Interviewer: The target is a bacterial riboflavin kinase: MLYNISGKVIKGDGYGRKIGFPTVNLARDFSKEKEFPPDGVYAGTALLDSVEYRAGIVIGPLDKVEAHLIGYAGDAYGKEVTLQIKKFIRDYKKFNTEQELIIQIKKDMELC

The starting design is an 80-residue minibinder: SLYDQIQRLTPAQLARLLARIKKDVRRLGDSPADRQAKDAFVAQAEKLVRKAGEKPSEADVATLEADWDKLLAIQSPYYQ

Modelled complex:
């Protein structure tokens, strides 16, 4: 395990759901001083309602934290999620098109 | 809340947190509107650091959080 991050799920813009990869977005949580992950895409797990899911995790600028919980299709708004970040996949990057982003996300998920 | 979390930080911890986020701000877009949002956040963050020994007020933290959220809203990682 590289990092551990907990937070409440906040409303996102729904973009992940639109493109077929629903995400939970975590509220900012600085309750403990600890090393925060560098920006990037990671493989790991998410604990939600005492159930562990494999997860693709995105750490973006301004401490943005998002995760796609593999096999979870519910609404997690307001719930507490704990992420265990286990493996670095790639750097965070901007894509020129939505299609390129979707292709890359599919590759990322193969590594989770 | 962010206010509750910030109240539990030492002045040094708060300064390190805000310094890390300010570093991210330099990587954001550079339009005139982006610059205005960046300047607002940086000014508020510096205010909180100056006041850390006096414990920043709930209103000061709410302003910081609003500035932070505005910066997140202008970011578009999948469209250039």
């Amino acid at each position: 395990m590289l990092y551990n991050i907990s937070g409440k799920v906040i409303k996102g813009d729904g973009y992940g759901r639109k493109i077929g990869f629903p995400t939970v977005n975590l509220a900012r949580d600085f309750s403990k001083e600890k090393e925060f992950p560098p920006d990037g895409v990671y493989a790991g797990t998410a604990l939600l309602d005492s159930v562990e899911y494999r997860a693709g995790i995105v750490i973006g600028p301004l401490d943005k934290v998002e995760a796609h919980l593999i096999g979870y299709a519910g609404d997690a708004y307001g719930k507490e999620v704990t992420l265990q970040i286990k493996k670095f996949i790639r750097d965070y990057k901007k894509f020129n098109t939505e299609q390129e982003l979707i292709i890359q996300i599919k590759k990322d998920m193969e590594l989770c | 809340s962010l206010y509750d979390q910030i109240q539990r930080l030492t002045p040094a911890q708060l300064a390190r947190l805000l310094a890390r986020i300010k570093k991210d701000v330099r990587r954001l877009g550079d339009s005139p509107a982006d610059r205005q949002a960046k300047d607002a956040f940086v000014a508020q963050a510096e205010k909180l650091v100056r006041k850390a020994g006096e414990k920043p007020s709930e209103a000061d933290v709410a302003t910081l959080e609003a500035d932070w959220d505005k910066l997140l809203a202008i970011q578009s990682p999948y469209y250039q």

How does it sit?

Designer: Binder helices 1, 2 and 4 gather around target Phe30 and Leu62, with salt bridges to target Arg28, Glu33, Asp39 and Asp63. The binder's tail reaches target Tyr15. All structures and binding effects here are computed, not measured.

Interviewer: Binder Tyr78 rests on target Tyr15, while Gln80 grazes target Phe95. How does Tyr78Ala with Gln80Tyr fare?

Designer: About equally in the predictions, so the start remains our reference, the best design so far. Ala78 makes a backbone hydrogen bond with target Phe95. Tyr80 packs on target Tyr15, Val58 and Leu101 and hydrogen-bonds to target Glu66. One ring may simply stand in for the other.

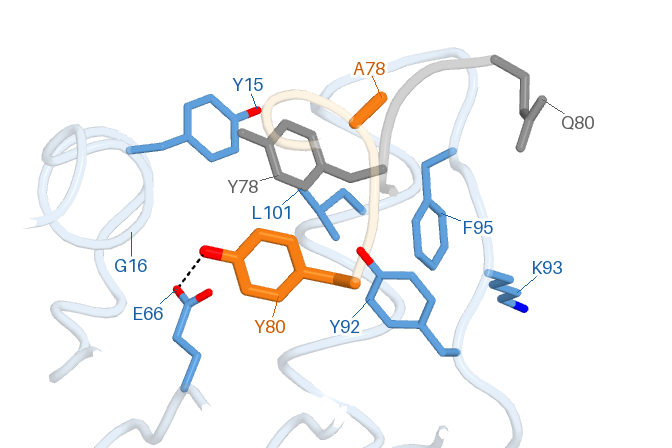
Tyr78Ala and Gln80Tyr near target Tyr15, Glu66 and Phe95, with old side chains gray, new ones orange and target residues blue. These views use one predicted model apiece and draw its polar contacts as dashes; the text follows the consensus of the predictions, so the two can differ.

Interviewer: Binder Arg16 pairs with target Glu33, and Leu71 brushes target Leu62. Do Arg16Val and Leu71Phe make a better or worse binder?

Designer: A far worse one, the predictions say, with no reliable placement. Valine cannot form the salt bridge, and phenylalanine may crowd its site. Either could be responsible.

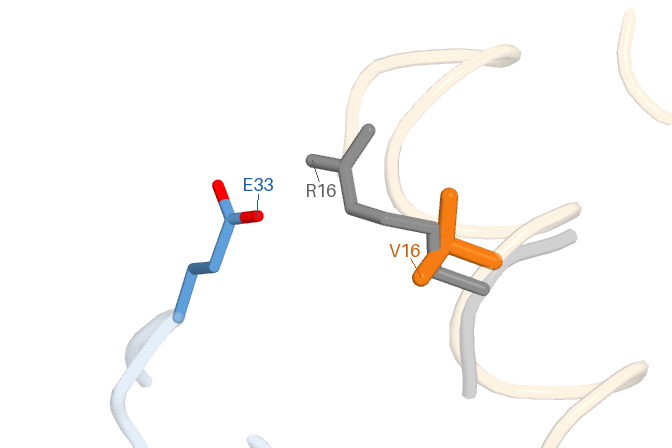
Arg16Val beside target Glu33, overlaid on the earlier design's pose.

Interviewer: Binder Arg27 pairs with target Asp39. Trp68 lies against target Arg28 and Phe30 and hydrogen-bonds to the target's Leu62 backbone. Would Arg27Lys with Trp68Phe bind worse or better?

Designer: Far better, as modelled, and this becomes the reference. Lys27 keeps the salt bridge and adds packing on target Pro61. Phe68 gives up the hydrogen bond but touches target Arg28, Phe30 and Leu62. The smaller ring may seat more snugly, though the two changes share the credit.

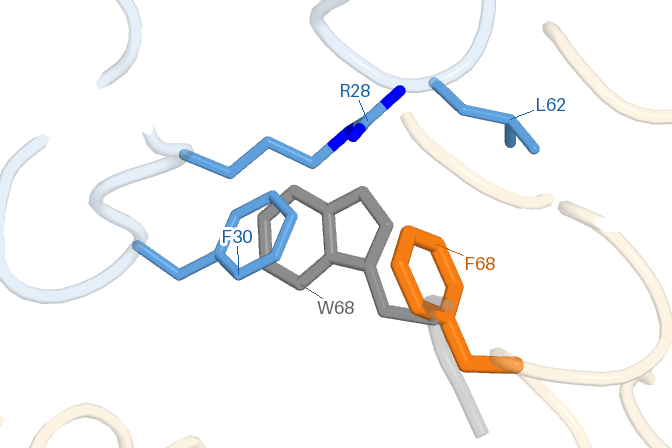
Trp68Phe among target Arg28, Phe30 and Leu62.

Interviewer: Binder Leu9 touches target Ser31, and Lys27 meets target Asp39 and Pro61. How would Leu9Val with Lys27Pro change the interaction?

Designer: It is predicted to weaken greatly, leaving no dependable pose. Proline removes the charge and probably disrupts helix 2, while valine shortens the reach from position 9.

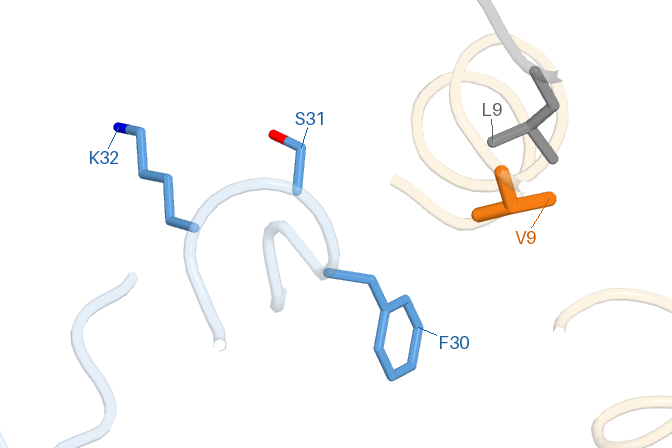
Leu9Val near target Phe30, Ser31 and Lys32.

Interviewer: Binder Gln5 lies along target residues 29 to 31, hydrogen-bonding to the Phe30 backbone, and Arg8 hydrogen-bonds to target Ser31. How does Gln5Gly with Arg8Asn fare?

Designer: Far worse, by prediction. Neither new residue holds a steady contact, and binder Arg16 loses its salt bridge. Helix 1 probably loses its grip on this loop.

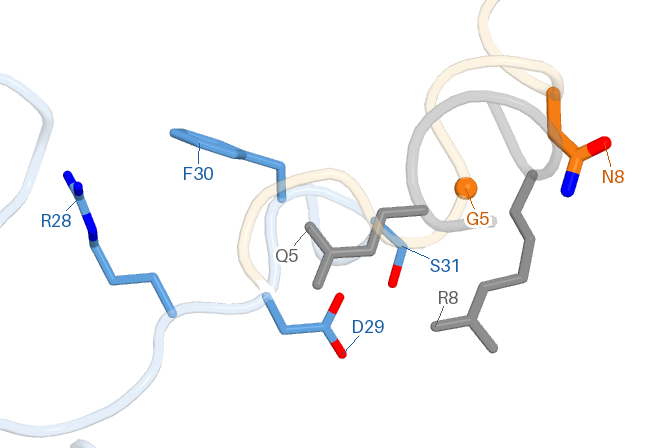
Gln5Gly and Arg8Asn beside target Asp29, Phe30 and Ser31.

Interviewer: Binder Leu2 touches target Phe30. Asp24 sits on target Pro61 and Leu62, hydrogen-bonding to the latter's backbone despite the nearby target acids Asp39 and Asp63. Do Leu2Val and Asp24Glu give a better or worse binder?

Designer: A much worse predicted binder, whose position is uncertain. The longer acid may fit poorly against this loop, but valine could also cost packing.

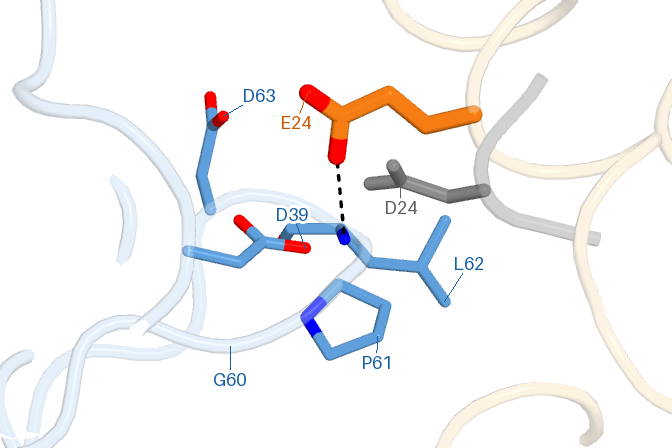
Asp24Glu near target Asp39, Pro61, Leu62 and Asp63.

Interviewer: Binder Ile21 contacts target Phe30, while Lys22 has no lasting partner on the target. Would Ile21Leu with Lys22Ile bind worse or better?

Designer: Better, in the model, so both carry forward. Leu21 touches target Phe30 and Leu62, although binder Leu28 loses contact with the latter. Ile22 stays off the interface. Leucine's shape may bridge the two hydrophobic residues better, but neither change is tested alone.

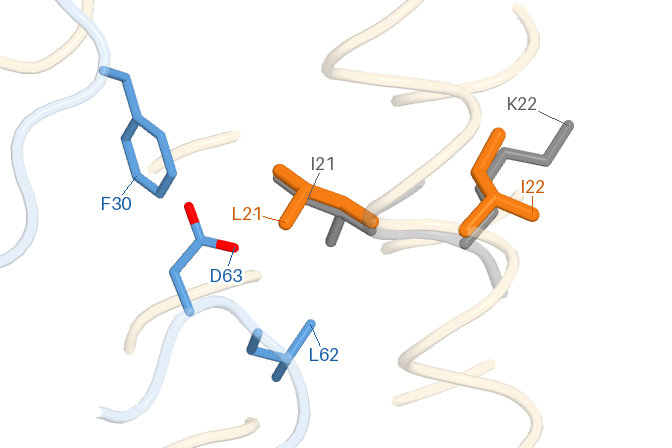
Ile21Leu and Lys22Ile, with target Phe30, Leu62 and Asp63.

Interviewer: Binder Gln5 holds target Phe30 and Ser31, and Asp34 makes no steady target contact. What would Gln5Ser with Asp34Thr do to the interaction?

Designer: Weaken it sharply, according to the predictions. Ser5 keeps the backbone hydrogen bond and adds one to target Asp29, while Thr34 stays clear. Binder Arg16 loses its salt bridge, and Leu21 leaves target Leu62. The shorter side chain may shift the binder's seating.

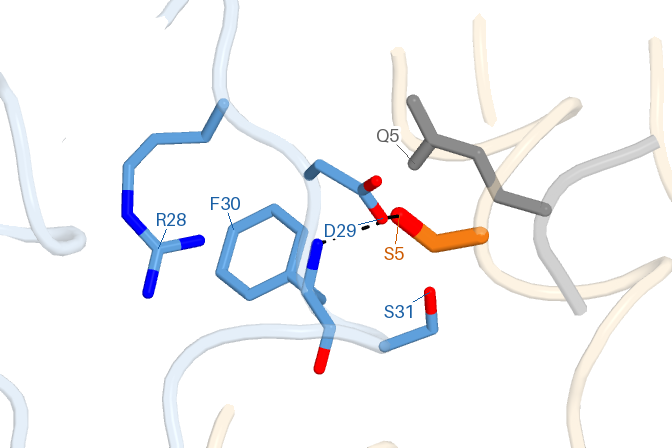
Gln5Ser beside target Asp29, Phe30 and Ser31, with the old binder overlaid on the new pose.

Interviewer: Binder Leu9 lies against target Ser31 and Lys32. How does Leu9Trp fare?

Designer: Its computed binding is far worse. Tryptophan leaves both for target Phe30. The ring is probably too bulky for leucine's spot, and since valine also appears in a losing variant, leucine's particular size may matter.

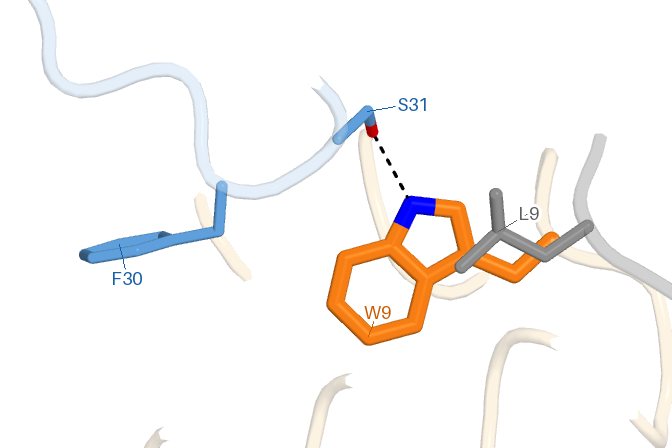
Leu9Trp near target Phe30 and Ser31, with the old binder overlaid on the new pose.

Interviewer: Binder Ile6 and Leu71 only skim target Phe30 and Leu62, respectively. Is the Ile6Met, Leu71Tyr variant a better or worse binder?

Designer: Far worse, as predicted, with no convincing pose. Both aromatics tried at 71 accompany this result, suggesting limited room, though each comes with another change.

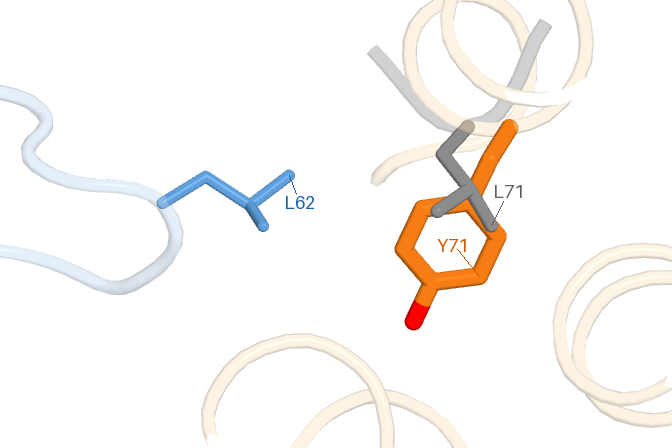
Leu71Tyr beside target Leu62.

Interviewer: Binder Leu72 packs against target Arg28, and Gln5 hydrogen-bonds to the target's Phe30 backbone. Would Gln5Tyr with Leu72Asp bind worse or better?

Designer: Much worse, the modelling suggests. Tyr5 still touches target Phe30 and Ser31 but loses the hydrogen bond. Asp72 forms salt bridges with target Arg28 and Lys64. Charges are costly to strip of water, so those pairs may not repay the lost hydrophobic contact.

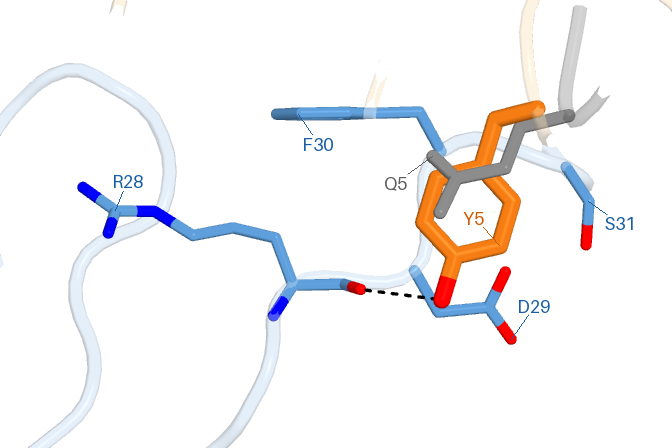
Gln5Tyr beside target Asp29, Phe30 and Ser31.

Interviewer: Binder Leu17 rests on target Phe30, and Lys27 pairs with target Asp39. How would Leu17Phe with Lys27Phe affect the interaction?

Designer: The predicted interaction weakens greatly. Phe17 touches target Phe30 and Phe36, and Phe27 trades the salt bridge for target Pro61 and Tyr92. Binder Leu2 and Gln5 stop packing on target Phe30. Crowding there, the lost charge, or both could explain it.

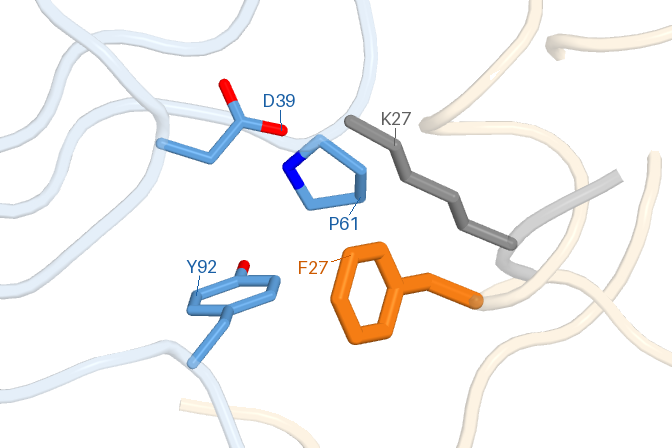
Lys27Phe near target Asp39, Pro61 and Tyr92.

Interviewer: In the current reference, binder Gln80 touches target Val58, Leu101 and Ile105, its backbone bonded to target Arg90 and Lys93. Gln5 still holds target Phe30 and Ser31. How does Gln5Lys with Gln80Ile fare?

Designer: Far worse, as computed. Ile80 keeps those backbone bonds and packs on target Val58, Phe95 and Leu101. Lys5 swaps its hydrogen bond for a salt bridge to target Asp63, and binder Arg16 loses its own. I suspect position 5, where every replacement accompanies a large drop, though never alone.

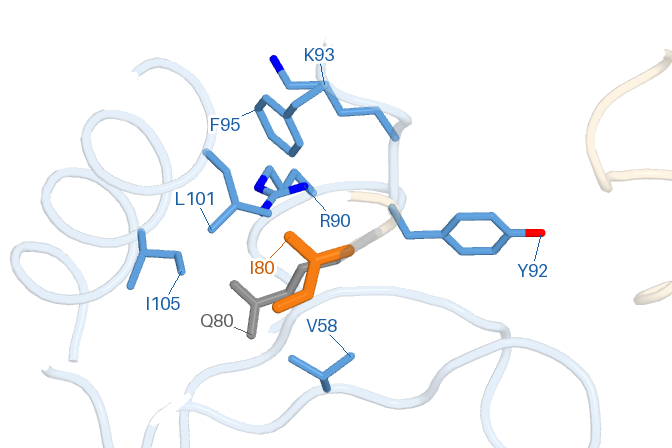
Gln80Ile among target Val58, Phe95, Leu101 and Ile105.

Interviewer: Binder Tyr78 now lies on target Tyr15 and residues 95 to 98, with a backbone hydrogen bond to target Phe95. Asp24 sits on target Pro61 and Leu62. Do Asp24Glu and Tyr78Asn make a better or worse binder?

Designer: A far worse one in the predictions. Asn78 hardly reaches the target. Glu24 keeps its hydrogen bond and pairs with target Lys34, but loses its packing, while binder Leu21 and Lys27 lose their contacts. Glutamate may push helix 2 away, and asparagine may loosen the tail.

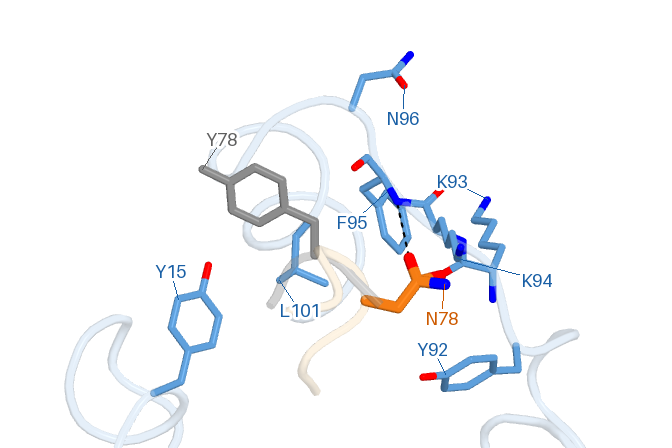
Tyr78Asn near target Tyr15, Lys94 and Phe95.

Interviewer: Would Leu72Asn, replacing the binder leucine against target Arg28, make binding worse or better?

Designer: Far worse, the model predicts, even though asparagine hydrogen-bonds to that arginine. Together with the aspartate variant, this suggests the position needs nonpolar packing more than a polar partner.

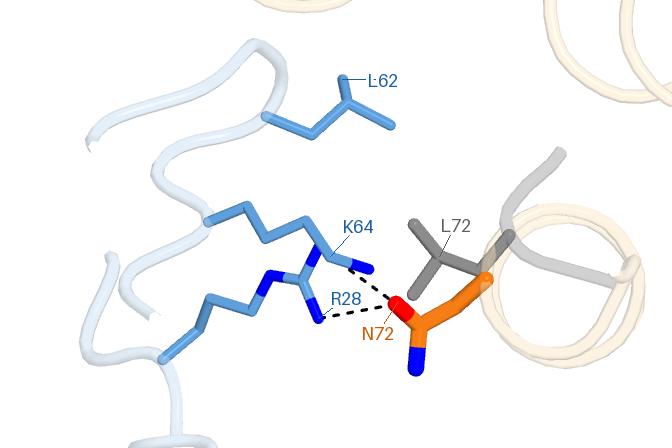
Leu72Asn near target Arg28, Leu62 and Lys64.

Interviewer: How would Tyr78Leu change the interaction, given the binder tyrosine's contacts with target Tyr15 and residues 95 to 98?

Designer: It is expected to strengthen it, and this becomes the reference. Leu78 keeps the backbone hydrogen bond and packs on target Phe95, Thr97 and Glu98. It touches less than tyrosine, so contacts alone don't explain the gain; a compact nonpolar group may let the tail settle better.

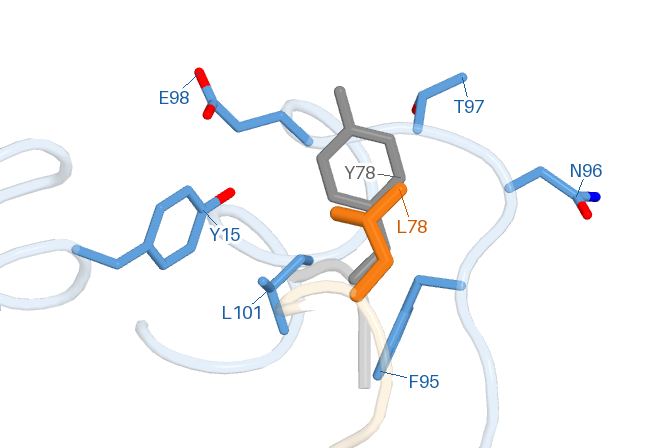
Tyr78Leu beside target Phe95, Thr97 and Glu98.

Interviewer: Which design is best overall?

Designer: The one carrying Ile21Leu, Lys22Ile, Arg27Lys, Trp68Phe and Tyr78Leu. It is predicted to bind far better than the start, with a confidently modelled interface.

Its sequence is: SLYDQIQRLTPAQLARLLARLIKDVRKLGDSPADRQAKDAFVAQAEKLVRKAGEKPSEADVATLEADFDKLLAIQSPLYQ

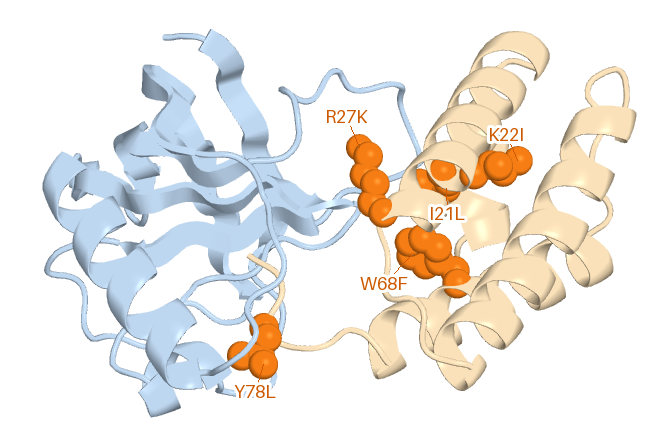
The final complex, with the target pale blue, the binder pale orange and the changed side chains as orange spheres.

Interviewer: What does this target want from a binder?

Designer: The predictions favor a closely fitted hydrophobic cluster around target Phe30 and Leu62: binder leucines at 2, 17, 21, 71 and 72, and phenylalanine at 68. Around it, they favor Gln5 and Asp24 hydrogen-bonding to the target's backbone, Leu9 against target Lys32, and positive side chains at 16, 20 and 27 facing target Glu33, Asp63 and Asp39. The tail adds backbone hydrogen bonds to target Lys93 and Phe95, with leucine preferred at 78.

The clearest things to avoid are tryptophan at 9 and a polar residue at 72. Paired changes also argue, less firmly, against replacing Gln5, lengthening Asp24, removing the charge at 16 or 27, and putting aromatics at 17 or 71.